# Reading a Nanobody Interface on Adenosylmethionine Decarboxylase

A lysine projects from a helix of our target, an archaeal adenosylmethionine decarboxylase, offering a binder both a charged tip and a greasy stem. What should a nanobody place around it?

Target sequence: MKIKKLHGLGNHLMLDGYSEAEIHNTMFIENILMGIVKQVKMNAISKPLVINHTADDNLESGITGVIILAESSITIHTYPNKKWFTLDIYSCNEFDIGSAINFLVDKLKVTKYKKQIIMRGEDI

Starting nanobody: QVQLVESGGGLVQPGGSLRLSCVDSRSTFRYYFMNWYRQAPGKERELVAALLSGNFTDYADSVKGRFTISRDNAKNTVYLQMRDLKPEDTAVYYCNLESIFKGDDDPWGQGTQVTVSS

Backbone model:
Amino acid sequence: MKIKKLHGLGNHLMLDGYSEAEIHNTMFIENILMGIVKQVKMNAISKPLVINHTADDNLESGITGVIILAESSITIHTYPNKKWFTLDIYSCNEFDIGSAINFLVDKLKVTKYKKQIIMRGEDI
Amino acid sequence: QVQLVESGGGLVQPGGSLRLSCVDSRSTFRYYFMNWYRQAPGKERELVAALLSGNFTDYADSVKGRFTISRDNAKNTVYLQMRDLKPEDTAVYYCNLESIFKGDDDPWGQGTQVTVSS
């Protein structure tokens, strides 16, 4: 019998896609981050940090948002002039990945996406 | 000091409608969810609808398309409009303010009874 030692159960969801939503709006992105928190049934330990960055190249301008949870972190990067976003949910606890994706697809009005799910925290 | 007061419950026939109200004394809801839960006899309390931060809403699958949560900020009131009611919707309905932050107070109302019966 082999028992694989875990330092923690660290599921990492990466979601990249195209969005028809208001991804240029900082309050909207803050609402997205808070909505994910409820969807994965966790609690924030700090206020969301949402910063709009204006770049010389308009295609690189967008929002970076972060929210720190007791067992997790969530980040999003938006590129409104590309209608593009990348999002990460990393948690030390299991969370309902399907529900998180369904929420994001609905609220971000996602038209196409790619997902990656990686387990972390296995002993090496 | 937050006090939540629900109203609008009652007896209704299957297929009928009710609108529940929850009066909330707070002046700001940033970083809070406004929830409606229900509890049928012998069952655990379940989330029915949530008004997430901003204008986002979420619903239990069993009520999607039939229930609508909304807010009137001028009246500090959250509504649950229930349509096409079914006997399985019979429960005590509670409103609740839920902080996104760990350890904050999450006040509850006293509840209002909804009974769907022929």
């Amino acid at each position: 019998m082999k028992i694989k030692k875990l330092h923690g159960l660290g599921n990492h969801l990466m979601l990249d896609g195209y969005s028809e939503a208001e991804i240029h709006n900082t309050m909207f992105i803050e609402n997205i981050l808070m909505g994910i928190v409820k969807q994965v049934k966790m609690n924030a330990i700090s206020k969301p940090l949402v910063i709009n960055h204006t770049a010389d190249d308009n295609l690189e301008s967008g929002i970076t948002g972060v929210i720190i949870l007791a067992e997790s972190s969530i980040t999003i990067h938006t590129y409104p002039n590309k209608k593009w976003f990348t999002l990460d949910i990393y948690s030390c606890n299991e969370f309902d990945i399907g529900s998180a994706i369904n929420f994001l697809v609905d609220k971000l009005k996602v038209t196409k996406y790619k997902k990656q799910i990686i387990m972390r925290g296995e002993d090496i | 000091q937050v006090q939540l007061v629900e109203s609008g419950g009652g007896l209704v026939q299957p297929g009928g409608s009710l609108r529940l109200s929850c009066v909330d004394s707070r002046s700001t809801f940033r970083y809070y969810f406004m929830n409606w839960y229900r509890q049928a006899p012998g069952k655990e309390r379940e989330l029915v609808a949530a008004l997430l931060s901003g204008n986002f809403t979420d619903y239990a699958d069993s009520v999607k398309g039939r229930f609508t949560i909304s807010r009137d900020n001028a009246k500090n009131t959250v509504y649950l409009q229930m349509r096409d009611l079914k006997p399985e919707d019979t429960a005590v309905y509670y409103c609740n303010l839920e902080s996104i932050f760990k350890g904050d107070d999450d006040p509850w109302g006293q509840g209002t009874q909804v009974t769907v019966s022929s």

Every structure and change in binding here is a computer prediction rather than a measurement. Residues are numbered sequentially along each chain, not by an antibody scheme.

That lysine is the target's Lys38. The binder's Glu98 forms a salt bridge with it, Asn35 adds a hydrogen bond, and Phe33 and Ala50 lie against it. Each round alters the reference, meaning the best binder so far, and is judged against it.

## 1. S99V

The binder's Ser99, in CDR3, only grazes target Asn43. What happens with S99V?

Predicted affinity falls sharply, and no reliable binding arrangement emerges. So faint a contact cannot explain this; perhaps branched valine disturbs the shape of the loop. The starting design remains the reference.

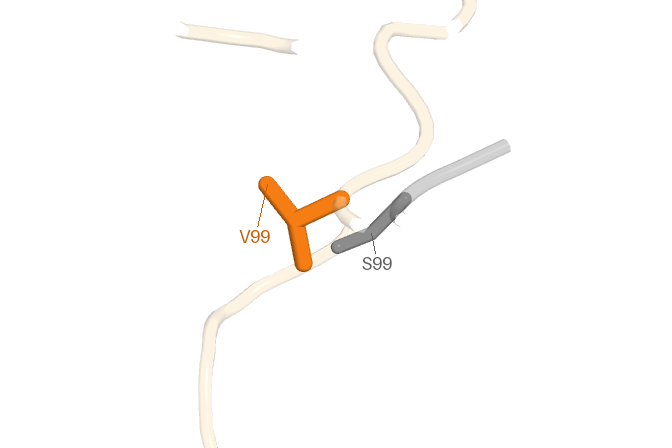
S99V is shown with the old side chain gray and the new one orange; target residues, blue in other close-ups, are too distant to appear. The close-ups each come from a single predicted structure, whose polar contacts are dashed; the text counts only contacts that most of the models share.

## 2. I100L

Binder Ile100 rests on target Met34 and Ala44, and its backbone hydrogen-bonds to that of Ala44. Does moving a methyl branch, with I100L, matter?

Predicted affinity is essentially unchanged, so isoleucine stays. Leucine keeps those contacts and also reaches target Val37 and Ile67. Apparently either shape serves this hydrophobic patch, and touching more residues need not help.

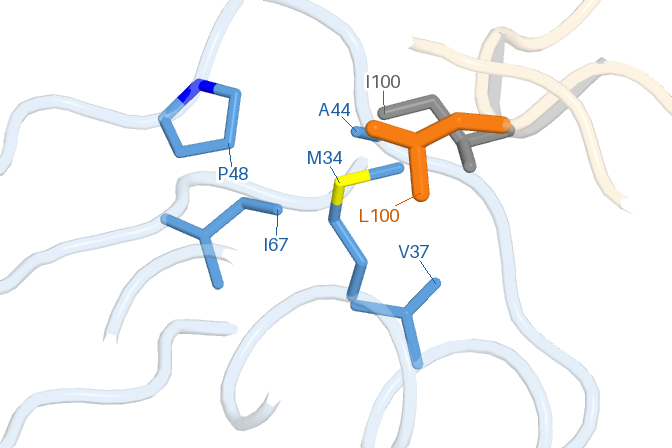
I100L appears among target Met34, Val37, Ala44, Pro48 and Ile67.

## 3. Y31F+S53R+I100V+K102Y

In CDR1, Tyr31 hydrogen-bonds to target Glu30 and lies against Met34, Lys47 and Pro48. Binder Ser53 brushes target Asn31, Ile100 occupies the hydrophobic patch, and binder Lys102 touches target Asn43 while pairing backbones with Ala44. How does Y31F+S53R+I100V+K102Y fare?

The modelled interaction gets much weaker, the binder has no dependable placement, and the reference stands. Losing tyrosine's hydroxyl, shortening isoleucine or adding bulk elsewhere could each contribute.

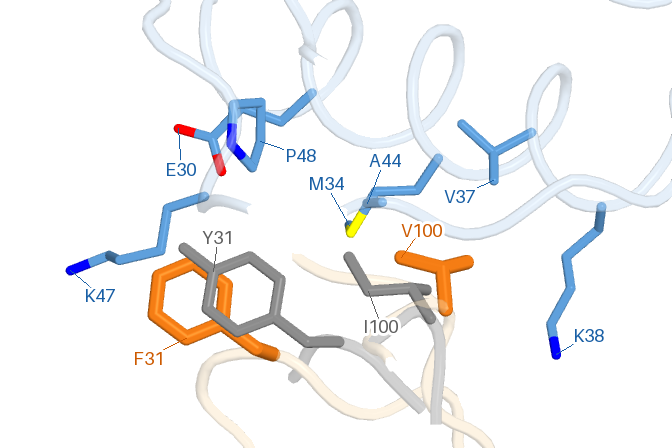
I100V and Y31F are drawn with target Glu30, Met34, Val37, Lys38, Ala44, Lys47 and Pro48.

## 4. F101S

The ring of binder Phe101 lies along a target loop at Ala44, Ser46 and Lys47. What does F101S do?

It is predicted to destabilize the complex severely, leaving the binding geometry uncertain, and is dropped. Small, polar serine probably cannot replace the broad surface that the ring lays against this loop.

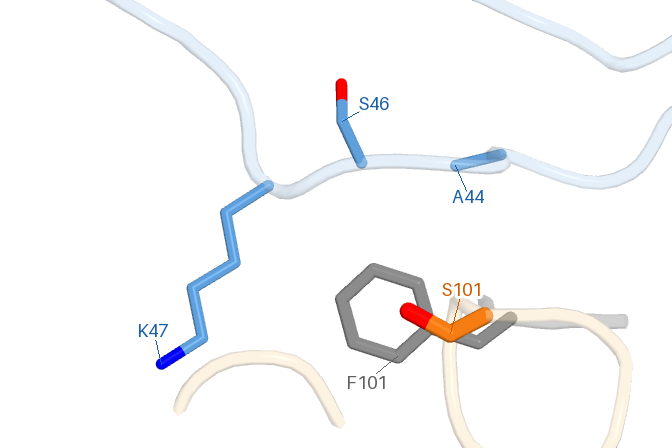
F101S sits beside target Ala44, Ser46 and Lys47.

## 5. G54E+D58L

In CDR2, Gly54 scarcely reaches target Asn31, and binder Asp58 only skims target Gln39. What should we expect of G54E+D58L?

Predicted affinity rises, and both substitutions enter the reference. Leu58 settles against target Lys38 and Phe103, while Glu54 finds no lasting partner. Leucine plausibly suits the lysine's stem and the aromatic ring better than aspartate does, though neither substitution is tested alone.

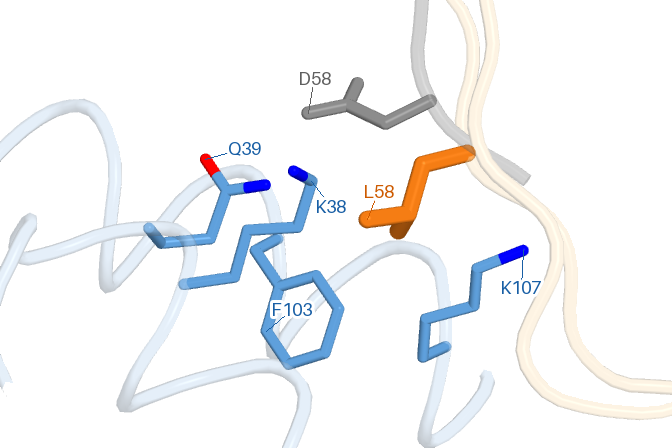
D58L is shown with target Lys38, Gln39, Phe103 and Lys107.

## 6. Y31V+F56R+L58D+F101L

Binder Phe56 nestles among target Asn31, Ile32, Phe103 and Lys107, with binder Leu58 nearby on target Lys38 and Phe103. The binder's Tyr31 and Phe101 both touch the loop around target Lys47. Where does Y31V+F56R+L58D+F101L take us?

Predicted affinity falls steeply, no convincing complex forms, and the set is discarded. Removing aromatic rings while putting charges into largely nonpolar contacts is a likely cause, but we cannot apportion the blame.

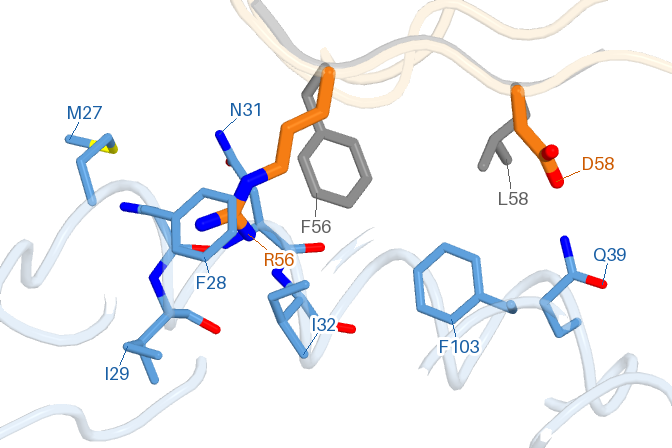
F56R and L58D, overlaid on the earlier design's pose, appear with target Met27, Phe28, Ile29, Asn31, Ile32, Gln39 and Phe103.

## 7. R30S+S53Q+I100L+D106N

Binder Arg30 forms a salt bridge with target Glu30 and, like binder Ser53, hydrogen-bonds to target Asn31. In CDR3, Ile100 touches target Met34 and Ala44, while the binder's Asp106 has no regular partner. What comes of R30S+S53Q+I100L+D106N?

The modelled interaction gets stronger, and the whole set is carried forward. Gln53 hydrogen-bonds to target Glu30 and Asn31 and joins binder Glu54 against target Met27. Leu100 extends to target Val37, Pro48 and Ile67. Ser30 and Asn106 make no stable contact, and binder Tyr31 leaves target Met34. Since I100L alone is neutral in round 2, glutamine's longer polar reach is an attractive but unproven explanation.

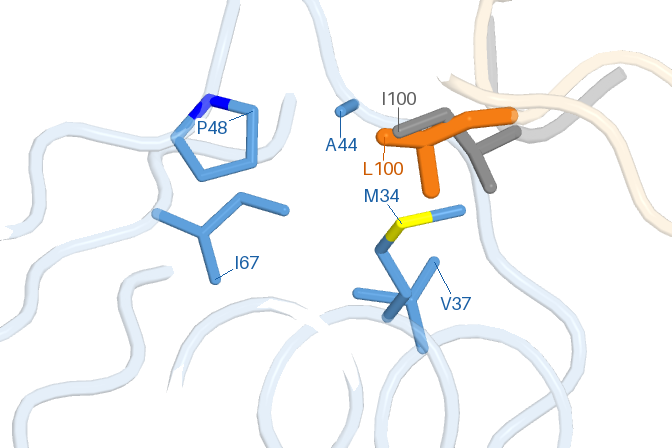
I100L is viewed against target Met34, Val37, Ala44, Pro48 and Ile67.

## 8. F33L+K102R

Binder Phe33 spans target Met34 and Lys38, a helical turn apart, and binder Lys102 leans on target Asn43. How does the complex respond to F33L+K102R?

The pair is predicted to destabilize it greatly and is set aside. Leu33 reaches only Lys38, and Arg102 hardly meets Asn43. Elsewhere, binder Tyr31 loses target Lys47 and Pro48, and binder Gln53 loses a hydrogen bond to target Asn31. Either substitution might be loosening the wider fit.

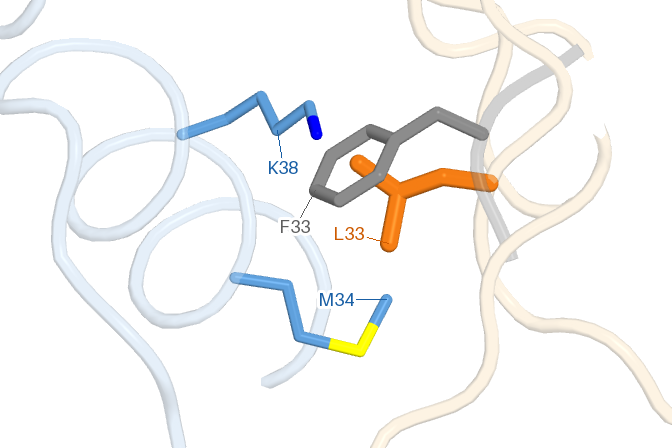
F33L faces target Met34 and Lys38.

## 9. F56Y+L100G

Binder Phe56 now contacts target Phe28, Asn31, Ile32, Phe103 and Lys107, while binder Leu100 fills the patch around target Val37. What follows from F56Y+L100G?

A large fall in predicted affinity follows, with no trustworthy pose, so the reference holds. Glycine would empty the patch and make CDR3 floppier, and tyrosine's hydroxyl may fit poorly among nonpolar neighbors. This round cannot separate the two.

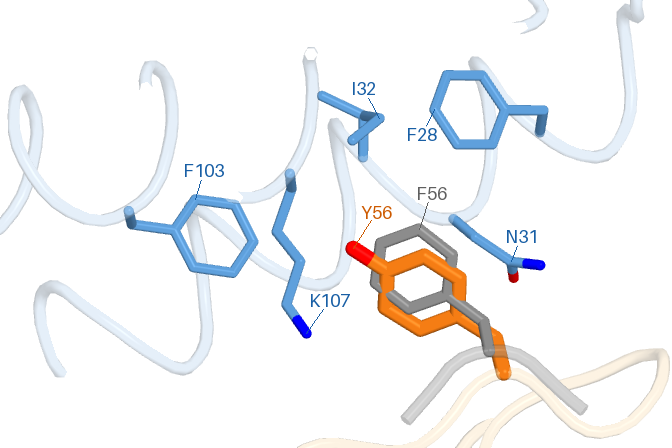
F56Y is surrounded by target Phe28, Asn31, Ile32, Phe103 and Lys107.

## 10. N35M+T57S+E98Y+L100K

Binder Asn35 and Glu98 are the polar partners of target Lys38. The backbone of binder Thr57 hydrogen-bonds to target Lys107, and Leu100 sits in its hydrophobic patch. What is your guess for N35M+T57S+E98Y+L100K?

The modelled interaction becomes far weaker, the binder's position is unresolved, and nothing is kept. Possible reasons include stripping Lys38 of its polar partners and pushing a charge into the patch.

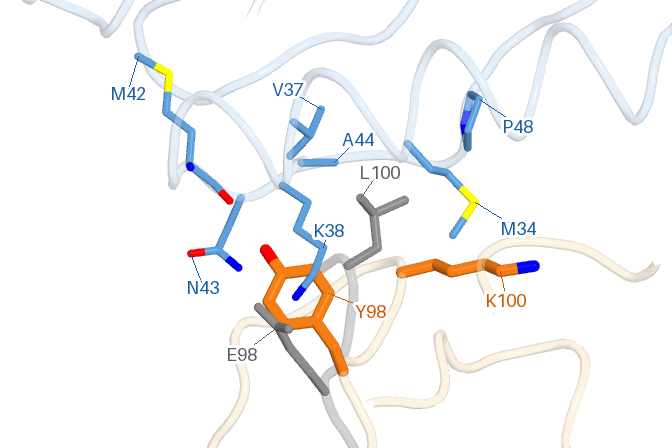
L100K and E98Y, superimposed on the earlier design's pose, appear with target Met34, Val37, Lys38, Met42, Asn43, Ala44 and Pro48.

## 11. F33Y

Binder Phe33 still lies across target Met34 and Lys38. What does a hydroxyl, added by F33Y, change?

It is predicted to stabilize the complex, and Tyr33 joins the reference. The ring keeps its packing, and the residue gains a hydrogen bond to the backbone of Met34. With nothing else substituted, that bond is the likely source of the gain.

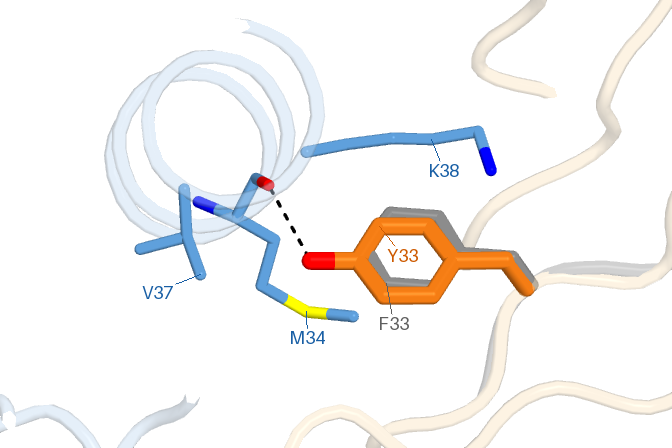
F33Y is drawn beside target Met34, Val37 and Lys38.

## 12. F29D+S30R

Neither Phe29 nor Ser30, both in CDR1, touches the target consistently. How does F29D+S30R play out?

Predicted affinity holds about level, and the reference is retained. Arg30 regains its salt bridge with target Glu30, while Asp29 stays unengaged. Both substitutions may matter little, or their effects may cancel.

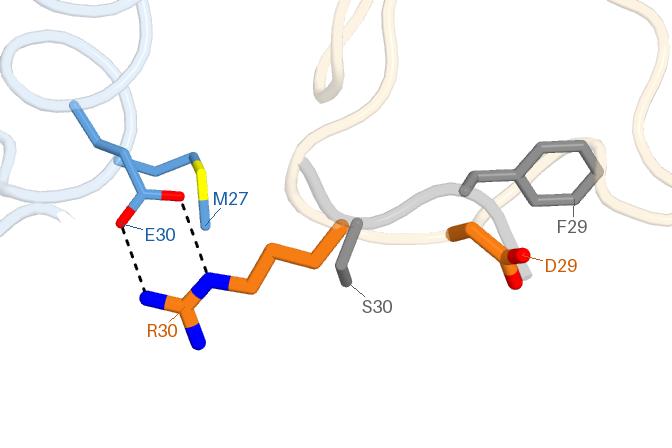
S30R and F29D appear with target Met27 and Glu30.

## 13. S30R

Binder Ser30 still lacks a steady partner. What does S30R do by itself?

The modelled interaction is about as strong as before, so serine stays. The salt bridge to target Glu30 forms again, which argues against a hidden gain in round 12. Perhaps it only repays the cost of shedding water and immobilizing arginine.

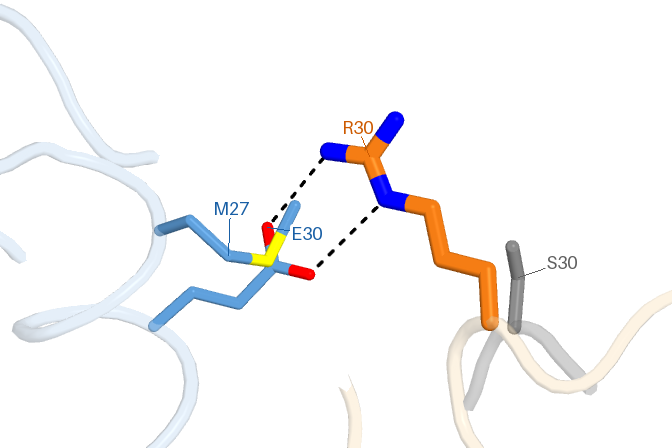
S30R is shown near target Met27 and Glu30.

## 14. L58I+E98D+L100E+F101M

Binder Leu58 touches target Phe103 and Lys38, whose charge pairs with binder Glu98. In CDR3, Leu100 fills the hydrophobic patch and bonds through its backbone to target Asn43 and Ala44, while Phe101 covers the same loop. What about L58I+E98D+L100E+F101M?

Predicted affinity falls a long way, and the reference is unchanged. The binder shifts: Glu100 forms a salt bridge with target Lys47, and Met101 loses steady contact. Binder Tyr31 leaves the loop, and Tyr33 loses its hydrogen bond. Ile58 and Asp98 preserve their predecessors' contacts, so suspicion rests mainly on positions 100 and 101.

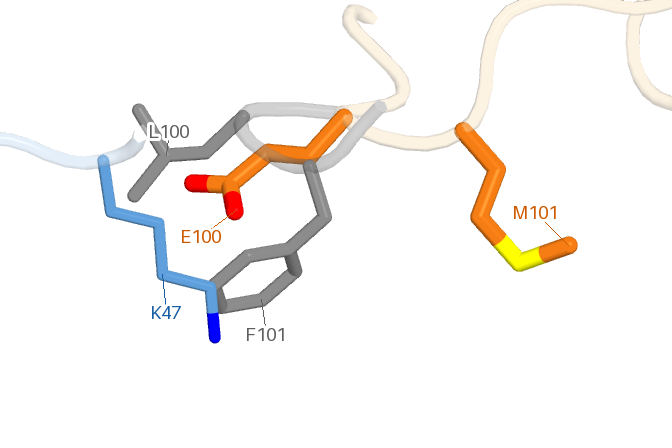
L100E and F101M appear with target Lys47, the old binder overlaid on the new pose.

## 15. Y33N

Binder Tyr33 presses against target Met34 and Lys38 and hydrogen-bonds to the Met34 backbone. What results from Y33N?

The modelled interaction weakens drastically, no clear binding mode remains, and tyrosine is kept. Asparagine can form hydrogen bonds but presumably lacks the reach and flat surface of either aromatic residue.

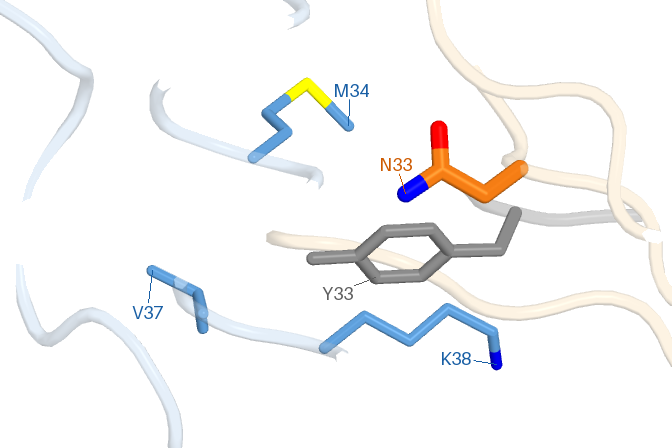
Y33N, placed on the earlier design's pose, is shown with target Met34, Val37 and Lys38.

## What does this target want?

The best design comes from round 11. It carries R30S+F33Y+S53Q+G54E+D58L+I100L+D106N, and its predicted affinity is far above that of the start.

Final nanobody: QVQLVESGGGLVQPGGSLRLSCVDSRSTFSYYYMNWYRQAPGKERELVAALLQENFTLYADSVKGRFTISRDNAKNTVYLQMRDLKPEDTAVYYCNLESLFKGDDNPWGQGTQVTVSS

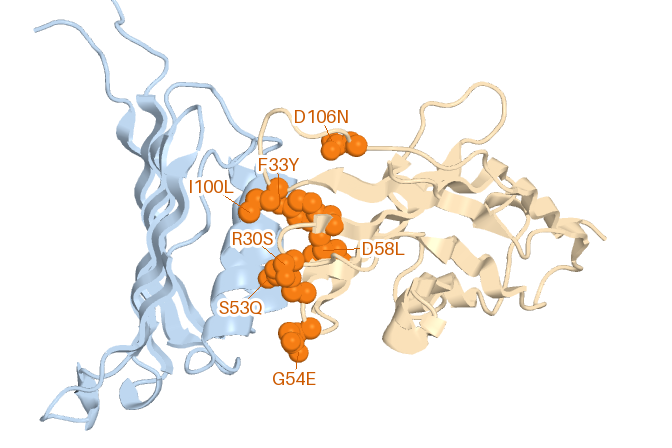
The whole final complex shows the target in pale blue and the binder in pale orange, with side chains that differ from the start as orange spheres.

The predictions favor a binder that serves both parts of target Lys38: Asn35 and acidic Glu98 for the tip, Tyr33 and Leu58 for the stem. At position 33 they favor an aromatic ring, preferably with a hydroxyl. In CDR3 they favor serine at 99, leucine or isoleucine at 100 for the hydrophobic patch, and phenylalanine at 101, with the backbone paired to target Ala44. In CDR2, the support for aromatic Phe56, nonpolar Leu58 and polar Gln53 comes only from combined substitutions, as does that for Tyr31, Asn35 and Glu98 elsewhere in the binder.

The predictions disfavor small polar replacements for the rings at 33 and 101, valine at 99 and, less certainly, glycine or a charge at 100. They give no clear reward for an extra salt bridge from binder position 30.